# Edits to a minibinder against ribosomal protein uS15

The target was the bacterial small ribosomal subunit protein uS15.

Target sequence: MITTEERKTAFEPFKQHKTDTGSTPVQISILTQRINHLAKHLETNKKDHSSRLGLLKLVGQRRRLLNFLNQTNEKQYKKVLSELKLRK

Starting binder sequence: SEKDEELLVKVGDRYVELQISEDADEKYLAEAQELLDEITNLYALMLQRSNNGEDIEKLAKKFLKKVARLEKLMAKEEKARAAKKAARNQ

Modelled complex:
Amino acid sequence: MITTEERKTAFEPFKQHKTDTGSTPVQISILTQRINHLAKHLETNKKDHSSRLGLLKLVGQRRRLLNFLNQTNEKQYKKVLSELKLRK
Amino acid sequence: SEKDEELLVKVGDRYVELQISEDADEKYLAEAQELLDEITNLYALMLQRSNNGEDIEKLAKKFLKKVARLEKLMAKEEKARAAKKAARNQ
């Protein structure tokens, strides 16, 4: 579960407007933070099937948003990849 | 890493589709679920090592081997289901 402070931290790098808390780059940033948290959790809790399913779900959601951003705003897509270190 | 993430999502989606199928073989489901669990754990470890700037080449090779095994298992199950449906429709 993500706390209010984690949510605030997750969208600071991509905040462009007061109402831009649900934009695609912000959503990708929040998902990335959750993914990293779950991956760290699973390193010490390998038998937690629920968290493993959660990781797979979040990765799928983030990939869908990244694909959408790549199709609609390639400039933002490249910016998000660079800032979140999600490249290859 | 981006390619590995794409593979993880692809095999996971494909497995979910097979899991909810009416004709799912329970032995297949158990074997496929175990492989997917191992693949997901490997990906989580790869992500942690990569975030730390560490080399993930050995882990990526293991990940790809297990993905290939899961893909073969899923293809075998898909073939078996097609045969069952053909026989039932007679």
């Amino acid at each position: 579960m993500i706390t209010t402070e984690e949510r605030k931290t997750a969208f600071e790098p991509f905040k462009q407007h007061k109402t831009d808390t649900g934009s695609t780059p912000v959503q990708i940033s929040i998902l990335t933070q959750r993914i990293n948290h779950l991956a760290k959790h699973l390193e010490t809790n390998k038998k937690d099937h629920s968290s493993r399913l959660g990781l797979l779900k979040l990765v799928g959601q983030r990939r869908r948003l990244l694909n959408f951003l790549n199709q609609t705003n390639e400039k933002q897509y490249k910016k998000v990849l660079s800032e979140l270190k999600l490249r290859k | 890493s981006e390619k590995d993430e794409e593979l993880l999502v692809k095999v996971g989606d494909r497995y979910v589709e097979l899991q909810i199928s009416e004709d799912a073989d329970e032995k297949y489901l158990a074997e496929a679920q175990e492989l997917l669990d191992e693949i997901t754990n490997l990906y989580a470890l790869m992500l942690q090592r990569s975030n730390n700037g560490e080399d993930i080449e050995k882990l990526a090779k293991k990940f790809l081997k297990k993905v290939a095994r899961l893909e073969k298992l899923m293809a075998k199950e898909e073939k078996a289901r097609a045969a069952k449906k053909a026989a039932r429709n007679q």

All structures and outcomes here were computed, and none was tested by experiment.

## Step 1: E2L and L36A

The predicted complex with the binder bearing E2L and L36A was looser than with the parent, the best design so far. Binder E2, on helix 1, had hydrogen-bonded to target Y77, while binder L36, on helix 2, grazed target L56. The variant had no reliable placement. Losing the hydrogen bond or shrinking the hydrophobic side chain could each have hurt, and neither edit was kept.

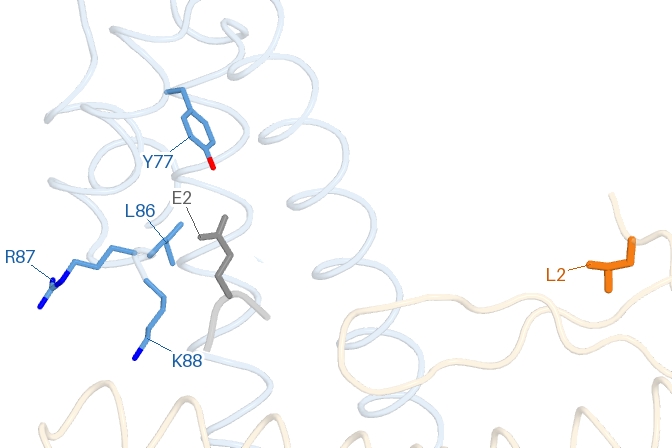
E2L overlaid on the parent's pose near target Y77 and R87, with the old side chain gray, the new one orange and target residues blue. Here and below, any dashes link polar atoms that lie close in one sampled model; the text goes by what most predictions agree on, which may be fewer bonds.

## Step 2: E2W

Computationally, the binder carrying E2W bound less well than the parent, and its position was uncertain. This lone edit suggested that a bulky aromatic ring was a poor substitute for the carboxylate beside target Y77. Glutamate stayed.

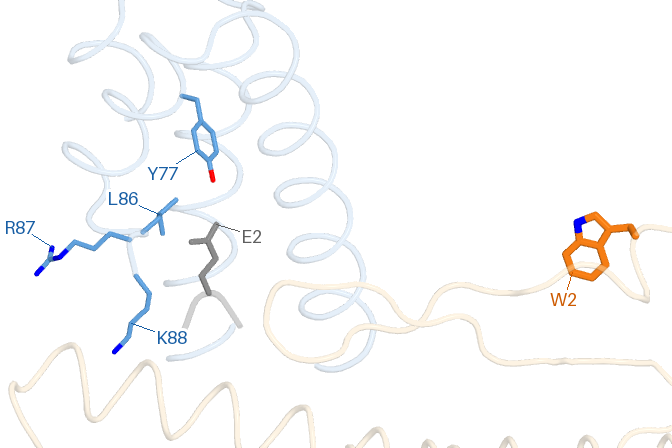
E2W overlaid on the parent's pose near target Y77, L86, R87 and K88.

## Step 3: D13L and R49K

With D13L and R49K in place, predicted binding was weaker. Neither binder D13 on helix 1 nor R49 on helix 2 had touched the target consistently, and the variant could not be placed reliably, so contacts did not explain the decline. Both edits were dropped.

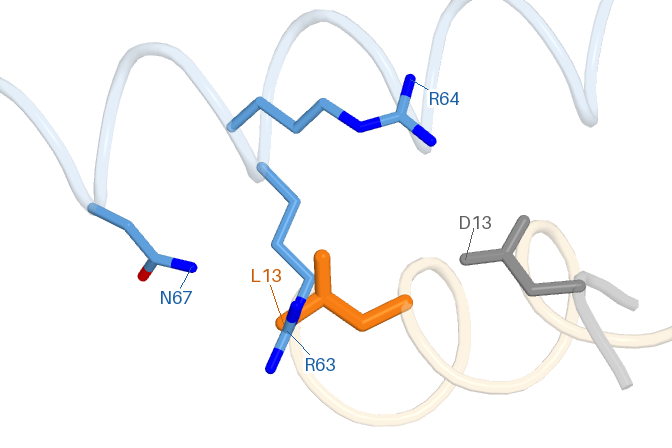
D13L overlaid on the parent's pose near target R63, R64 and N67.

## Step 4: L36M

L36M on the binder moved predicted binding up. Where leucine had only brushed target L56, methionine packed against it, probably because its longer, flexible chain reached farther. Elsewhere, binder Q48 shifted its hydrogen bond from the backbone of target N36 to that of K40. This variant became the parent.

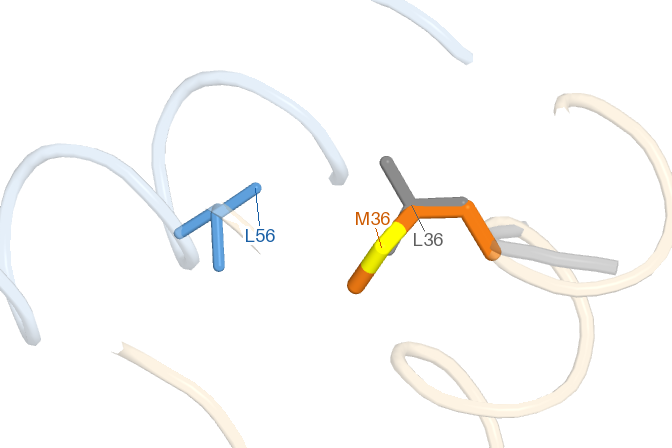
L36M beside target L56.

## Step 5: E5K and N41G

Computed affinity with E5K and N41G showed a steep decline. Binder E5, on helix 1, had lain against target V59 and formed salt bridges with R62 and R63; binder N41, on helix 2, had lightly touched target K46 and R52. No dependable pose emerged. Lysine may have repelled the arginines, and glycine may have destabilized its helix, but the effects could not be separated. The parent stood.

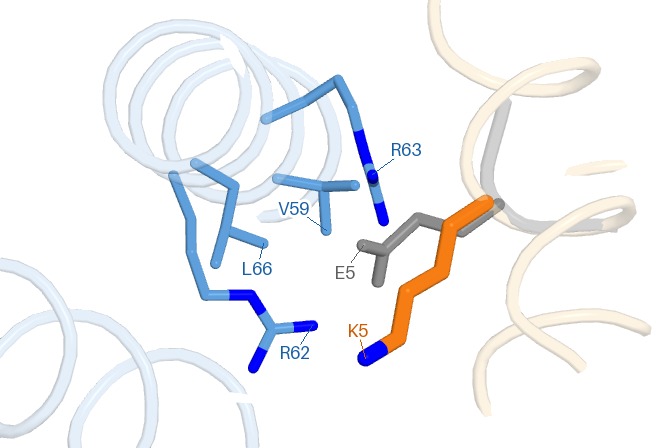
E5K overlaid on the parent's pose near target V59, R62, R63 and L66.

## Step 6: E6D

Incorporating E6D was predicted to leave affinity about the same. On helix 1, the shorter aspartate preserved the salt bridge to target R63 but no longer packed against it, suggesting that the extra packing mattered little. The edit was not adopted.

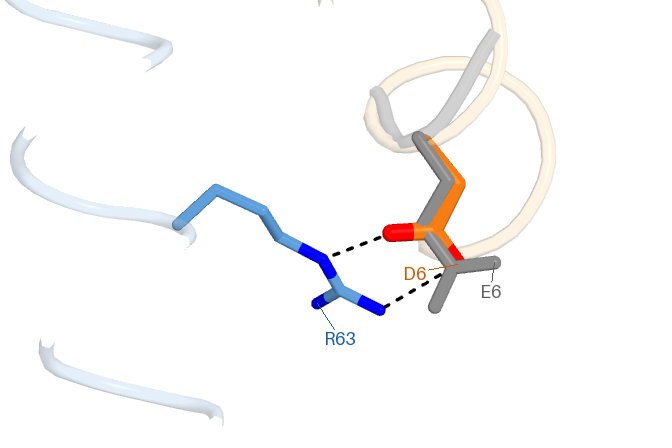
E6D beside target R63.

## Step 7: E2I and A44V

The modelled complex with E2I and A44V was looser than the parent's. Binder E2 had made a salt bridge to target R63, a hydrogen bond to Y77 and contact with L81. In an altered pose, isoleucine lay against target L66, N67 and Y77, bonding to Y77 through its own backbone. On helix 2, binder position 44 kept target A39 but exchanged L42 for E43. Either the lost charge or the bulkier valine could have displaced the binder, and both edits were discarded.

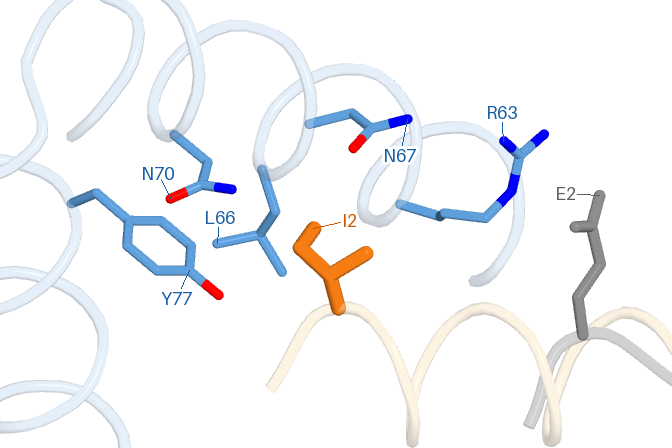
E2I among target R63, L66, N67 and Y77.

## Step 8: N51Q

Computationally, the binder carrying N51Q bound comparably to the parent. The helix 2 asparagine had hydrogen-bonded to target N36, which glutamine only skimmed, while binder Q48 gained contact with target E43. The bond may have been worth little, or its loss may have been offset. Asparagine was retained.

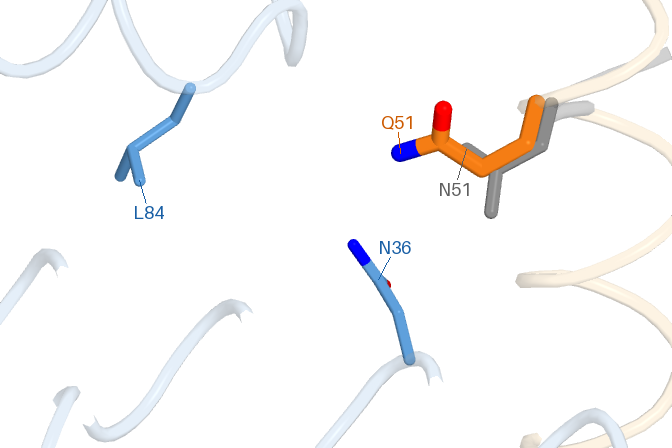
N51Q near target N36 and L84.

## Step 9: Q48V

With Q48V in place, predicted binding was much stronger. This helix 2 position still rested on target A39 and K40, although it lost its hydrogen bond to the K40 backbone. A compact nonpolar side chain plausibly suited the alanine methyl group and the hydrocarbon stem of the lysine. Binder E5 also gained packing with target R63, and binder T40 with target L56, hinting at a closer overall fit. The edit was carried forward.

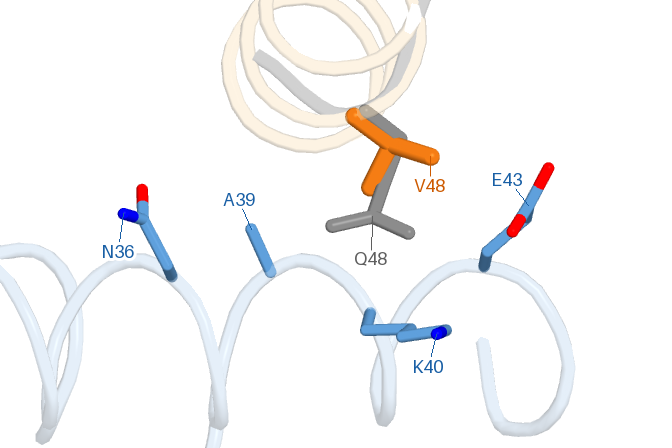
Q48V among target N36, A39, K40 and E43.

## Step 10: L45G

L45G on the binder left predicted binding flat. Both leucine and glycine at this helix 2 position made only marginal contact with target E43, so there was probably little to lose. New contacts from binder I20 to target K8 and binder V48 to target E43 brought no net benefit, and leucine stayed.

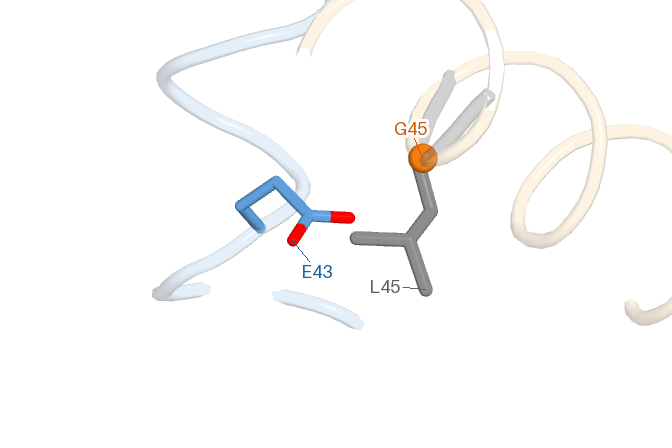
L45G beside target E43.

## Step 11: E5A

Computed affinity with E5A showed no real departure from the parent, which was retained. Alanine still touched target R63 but lost V59 and both salt bridges. Binder E2 perhaps compensated, gaining a salt bridge to target R62 and contacts with R87 while releasing Y77. Binder T40 also lost its contact with target L56. Since removing this acid was tolerated, the decline in step 5 more likely came from the added positive charge, the glycine, or both.

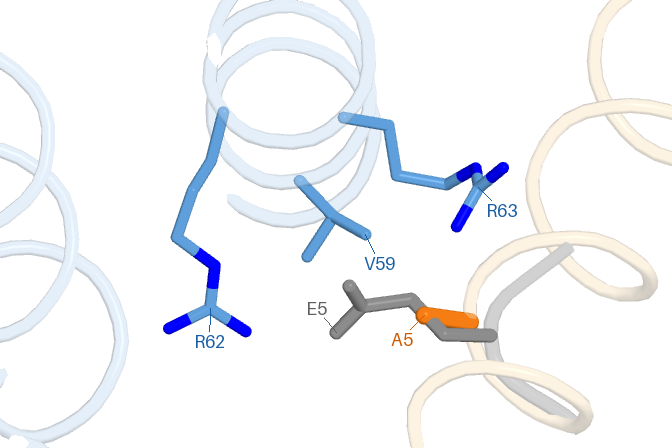
E5A near target V59, R62 and R63.

## Step 12: V9M

Incorporating V9M was not expected to alter affinity appreciably. On helix 1, valine had covered target V59, G60 and R63, whereas methionine met L56 and V59. Binder N41 gained contact with target K46, and binder E2 lost its bond to target Y77. The exchange appeared roughly even, and valine was kept.

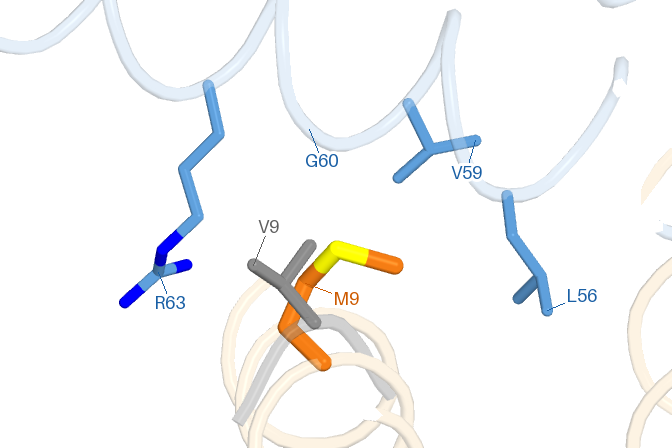
V9M among target L56, V59, G60 and R63.

## Step 13: D37R

The complex with the binder bearing D37R was predicted to be looser. The helix 2 aspartate had formed a salt bridge with target R52. Arginine packed against target H49 and R52 but brought two positive charges together, so repulsion in place of attraction was the likely cost. The edit was dropped.

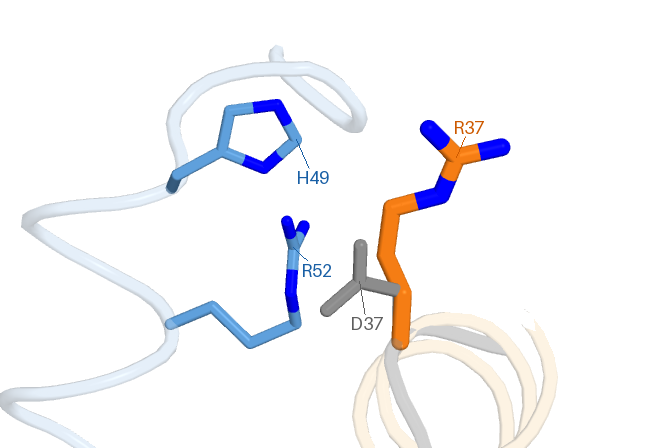
D37R beside target H49 and R52.

## Step 14: L8F and T40I

Computationally, the binder carrying L8F and T40I bound more favorably than the parent. On helix 1, phenylalanine kept leucine's contact with target L56 and extended to V59. On helix 2, isoleucine met target R52 and L56 as threonine had, but without a hydroxyl group. Both could have buried more nonpolar surface around target L56, though neither was tested alone. The pair was carried forward.

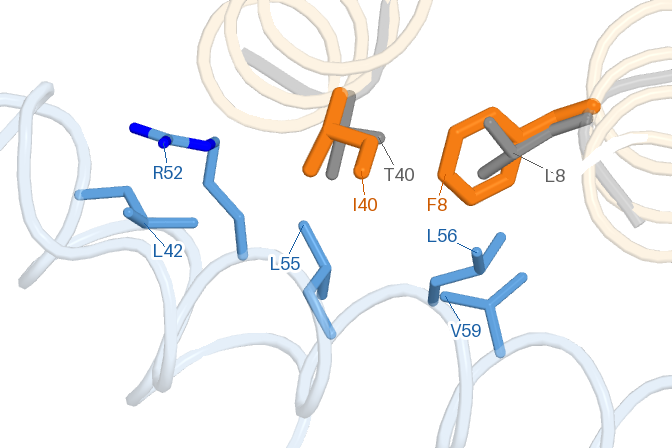
T40I and L8F near target R52, L55, L56 and V59.

## Step 15: E26L

With E26L in place, predicted binding was far weaker, and no trustworthy pose was found. Binder E26, on helix 2, had made no lasting contact with the target, so the contacts left this loss unexplained. The parent was unchanged.

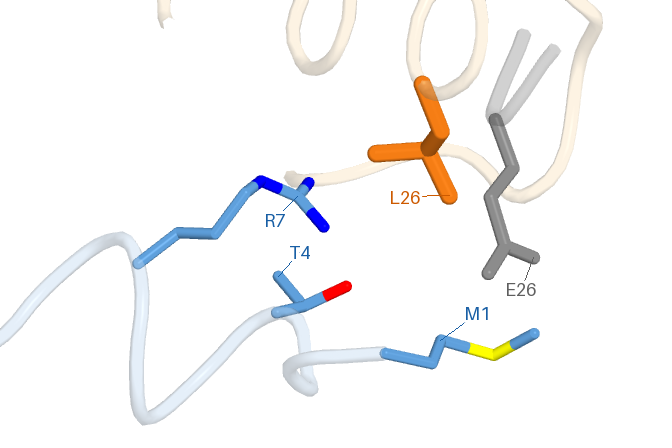
E26L overlaid on the parent's pose near target M1, T4 and R7.

## Step 16: N41Q and V48Y

N41Q and V48Y on the binder moved predicted binding down. Binder position 41 still touched target K46, switched its hydrogen bond from that residue's backbone to the backbone of L42, and added packing and a hydrogen bond with R52. Binder Y48 kept target A39 and K40 and reached E43, which binder L45 released. Despite the added contacts, tyrosine may have been too large where valine had fitted, although glutamine could also have been responsible. Neither was kept.

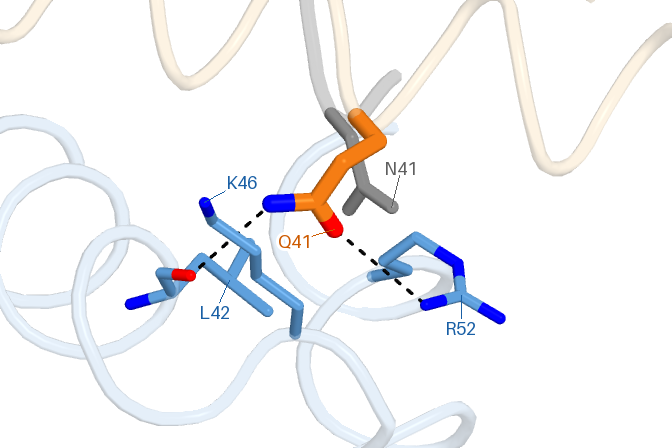
N41Q among target L42, K46 and R52.

## Step 17: F8Y and Q19N

Computed affinity with F8Y and Q19N fell far below the parent's. Binder F8 had rested on target L56 and V59. Farther along helix 1, binder Q19 had lain against target F11 and bonded to R7 through its own backbone. The variant's placement was unresolved. A hydroxyl group on a nonpolar patch, a shorter reach toward target F11, or both might have caused the loss. The pair was discarded.

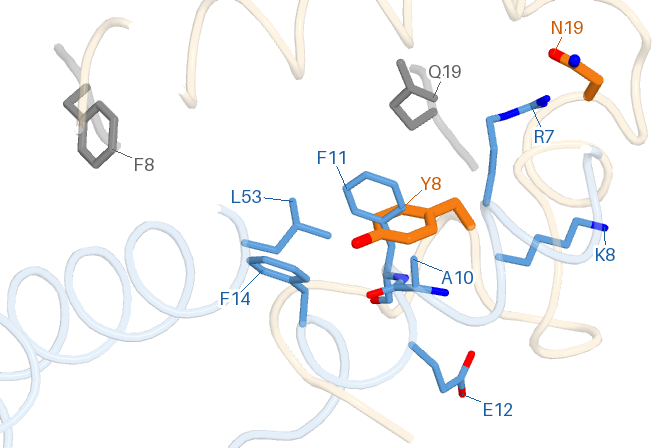
F8Y and Q19N overlaid on the parent's pose, with target residues including R7, F11, F14 and L53.

## The final design

The best design came from step 14 and carried L8F, L36M, T40I and Q48V. Its predicted binding was far better than that of the start, and its interface was modelled with confidence.

Final sequence: SEKDEELFVKVGDRYVELQISEDADEKYLAEAQELMDEIINLYALMLVRSNNGEDIEKLAKKFLKKVARLEKLMAKEEKARAAKKAARNQ

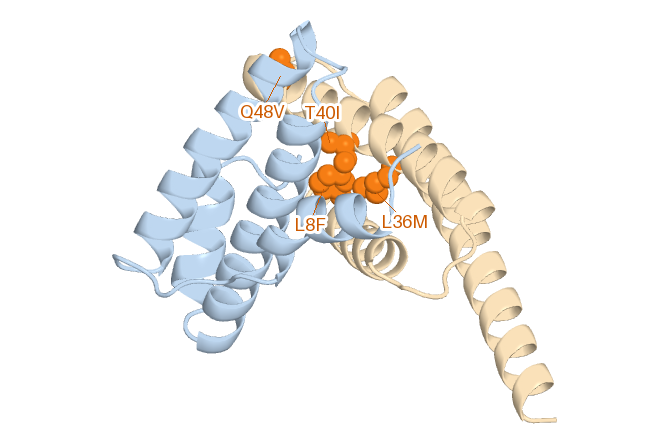
The final complex, with the target pale blue, the binder pale orange and side chains that differ from the start as orange spheres.

## What the predictions favored

The predictions favored nonpolar side chains around target L56 and V59, supplied by binder F8, V9, M36 and I40, and a compact valine at binder position 48 against target A39 and K40. Binder Y15, V16, Q19 and I20 covered target F11, though their individual worth was not established. Acids suited the target's arginines, most clearly binder E2 near target R63 and Y77, and binder D37 opposite target R52.

The binder tolerated E5A, E6D, V9M, L45G and N51Q individually, without gain. The single edits to avoid were E2W, D37R and, for no evident reason, E26L. Lysine at binder position 5 and tyrosine at 8 or 48 also warranted caution, although each was tried only alongside another edit.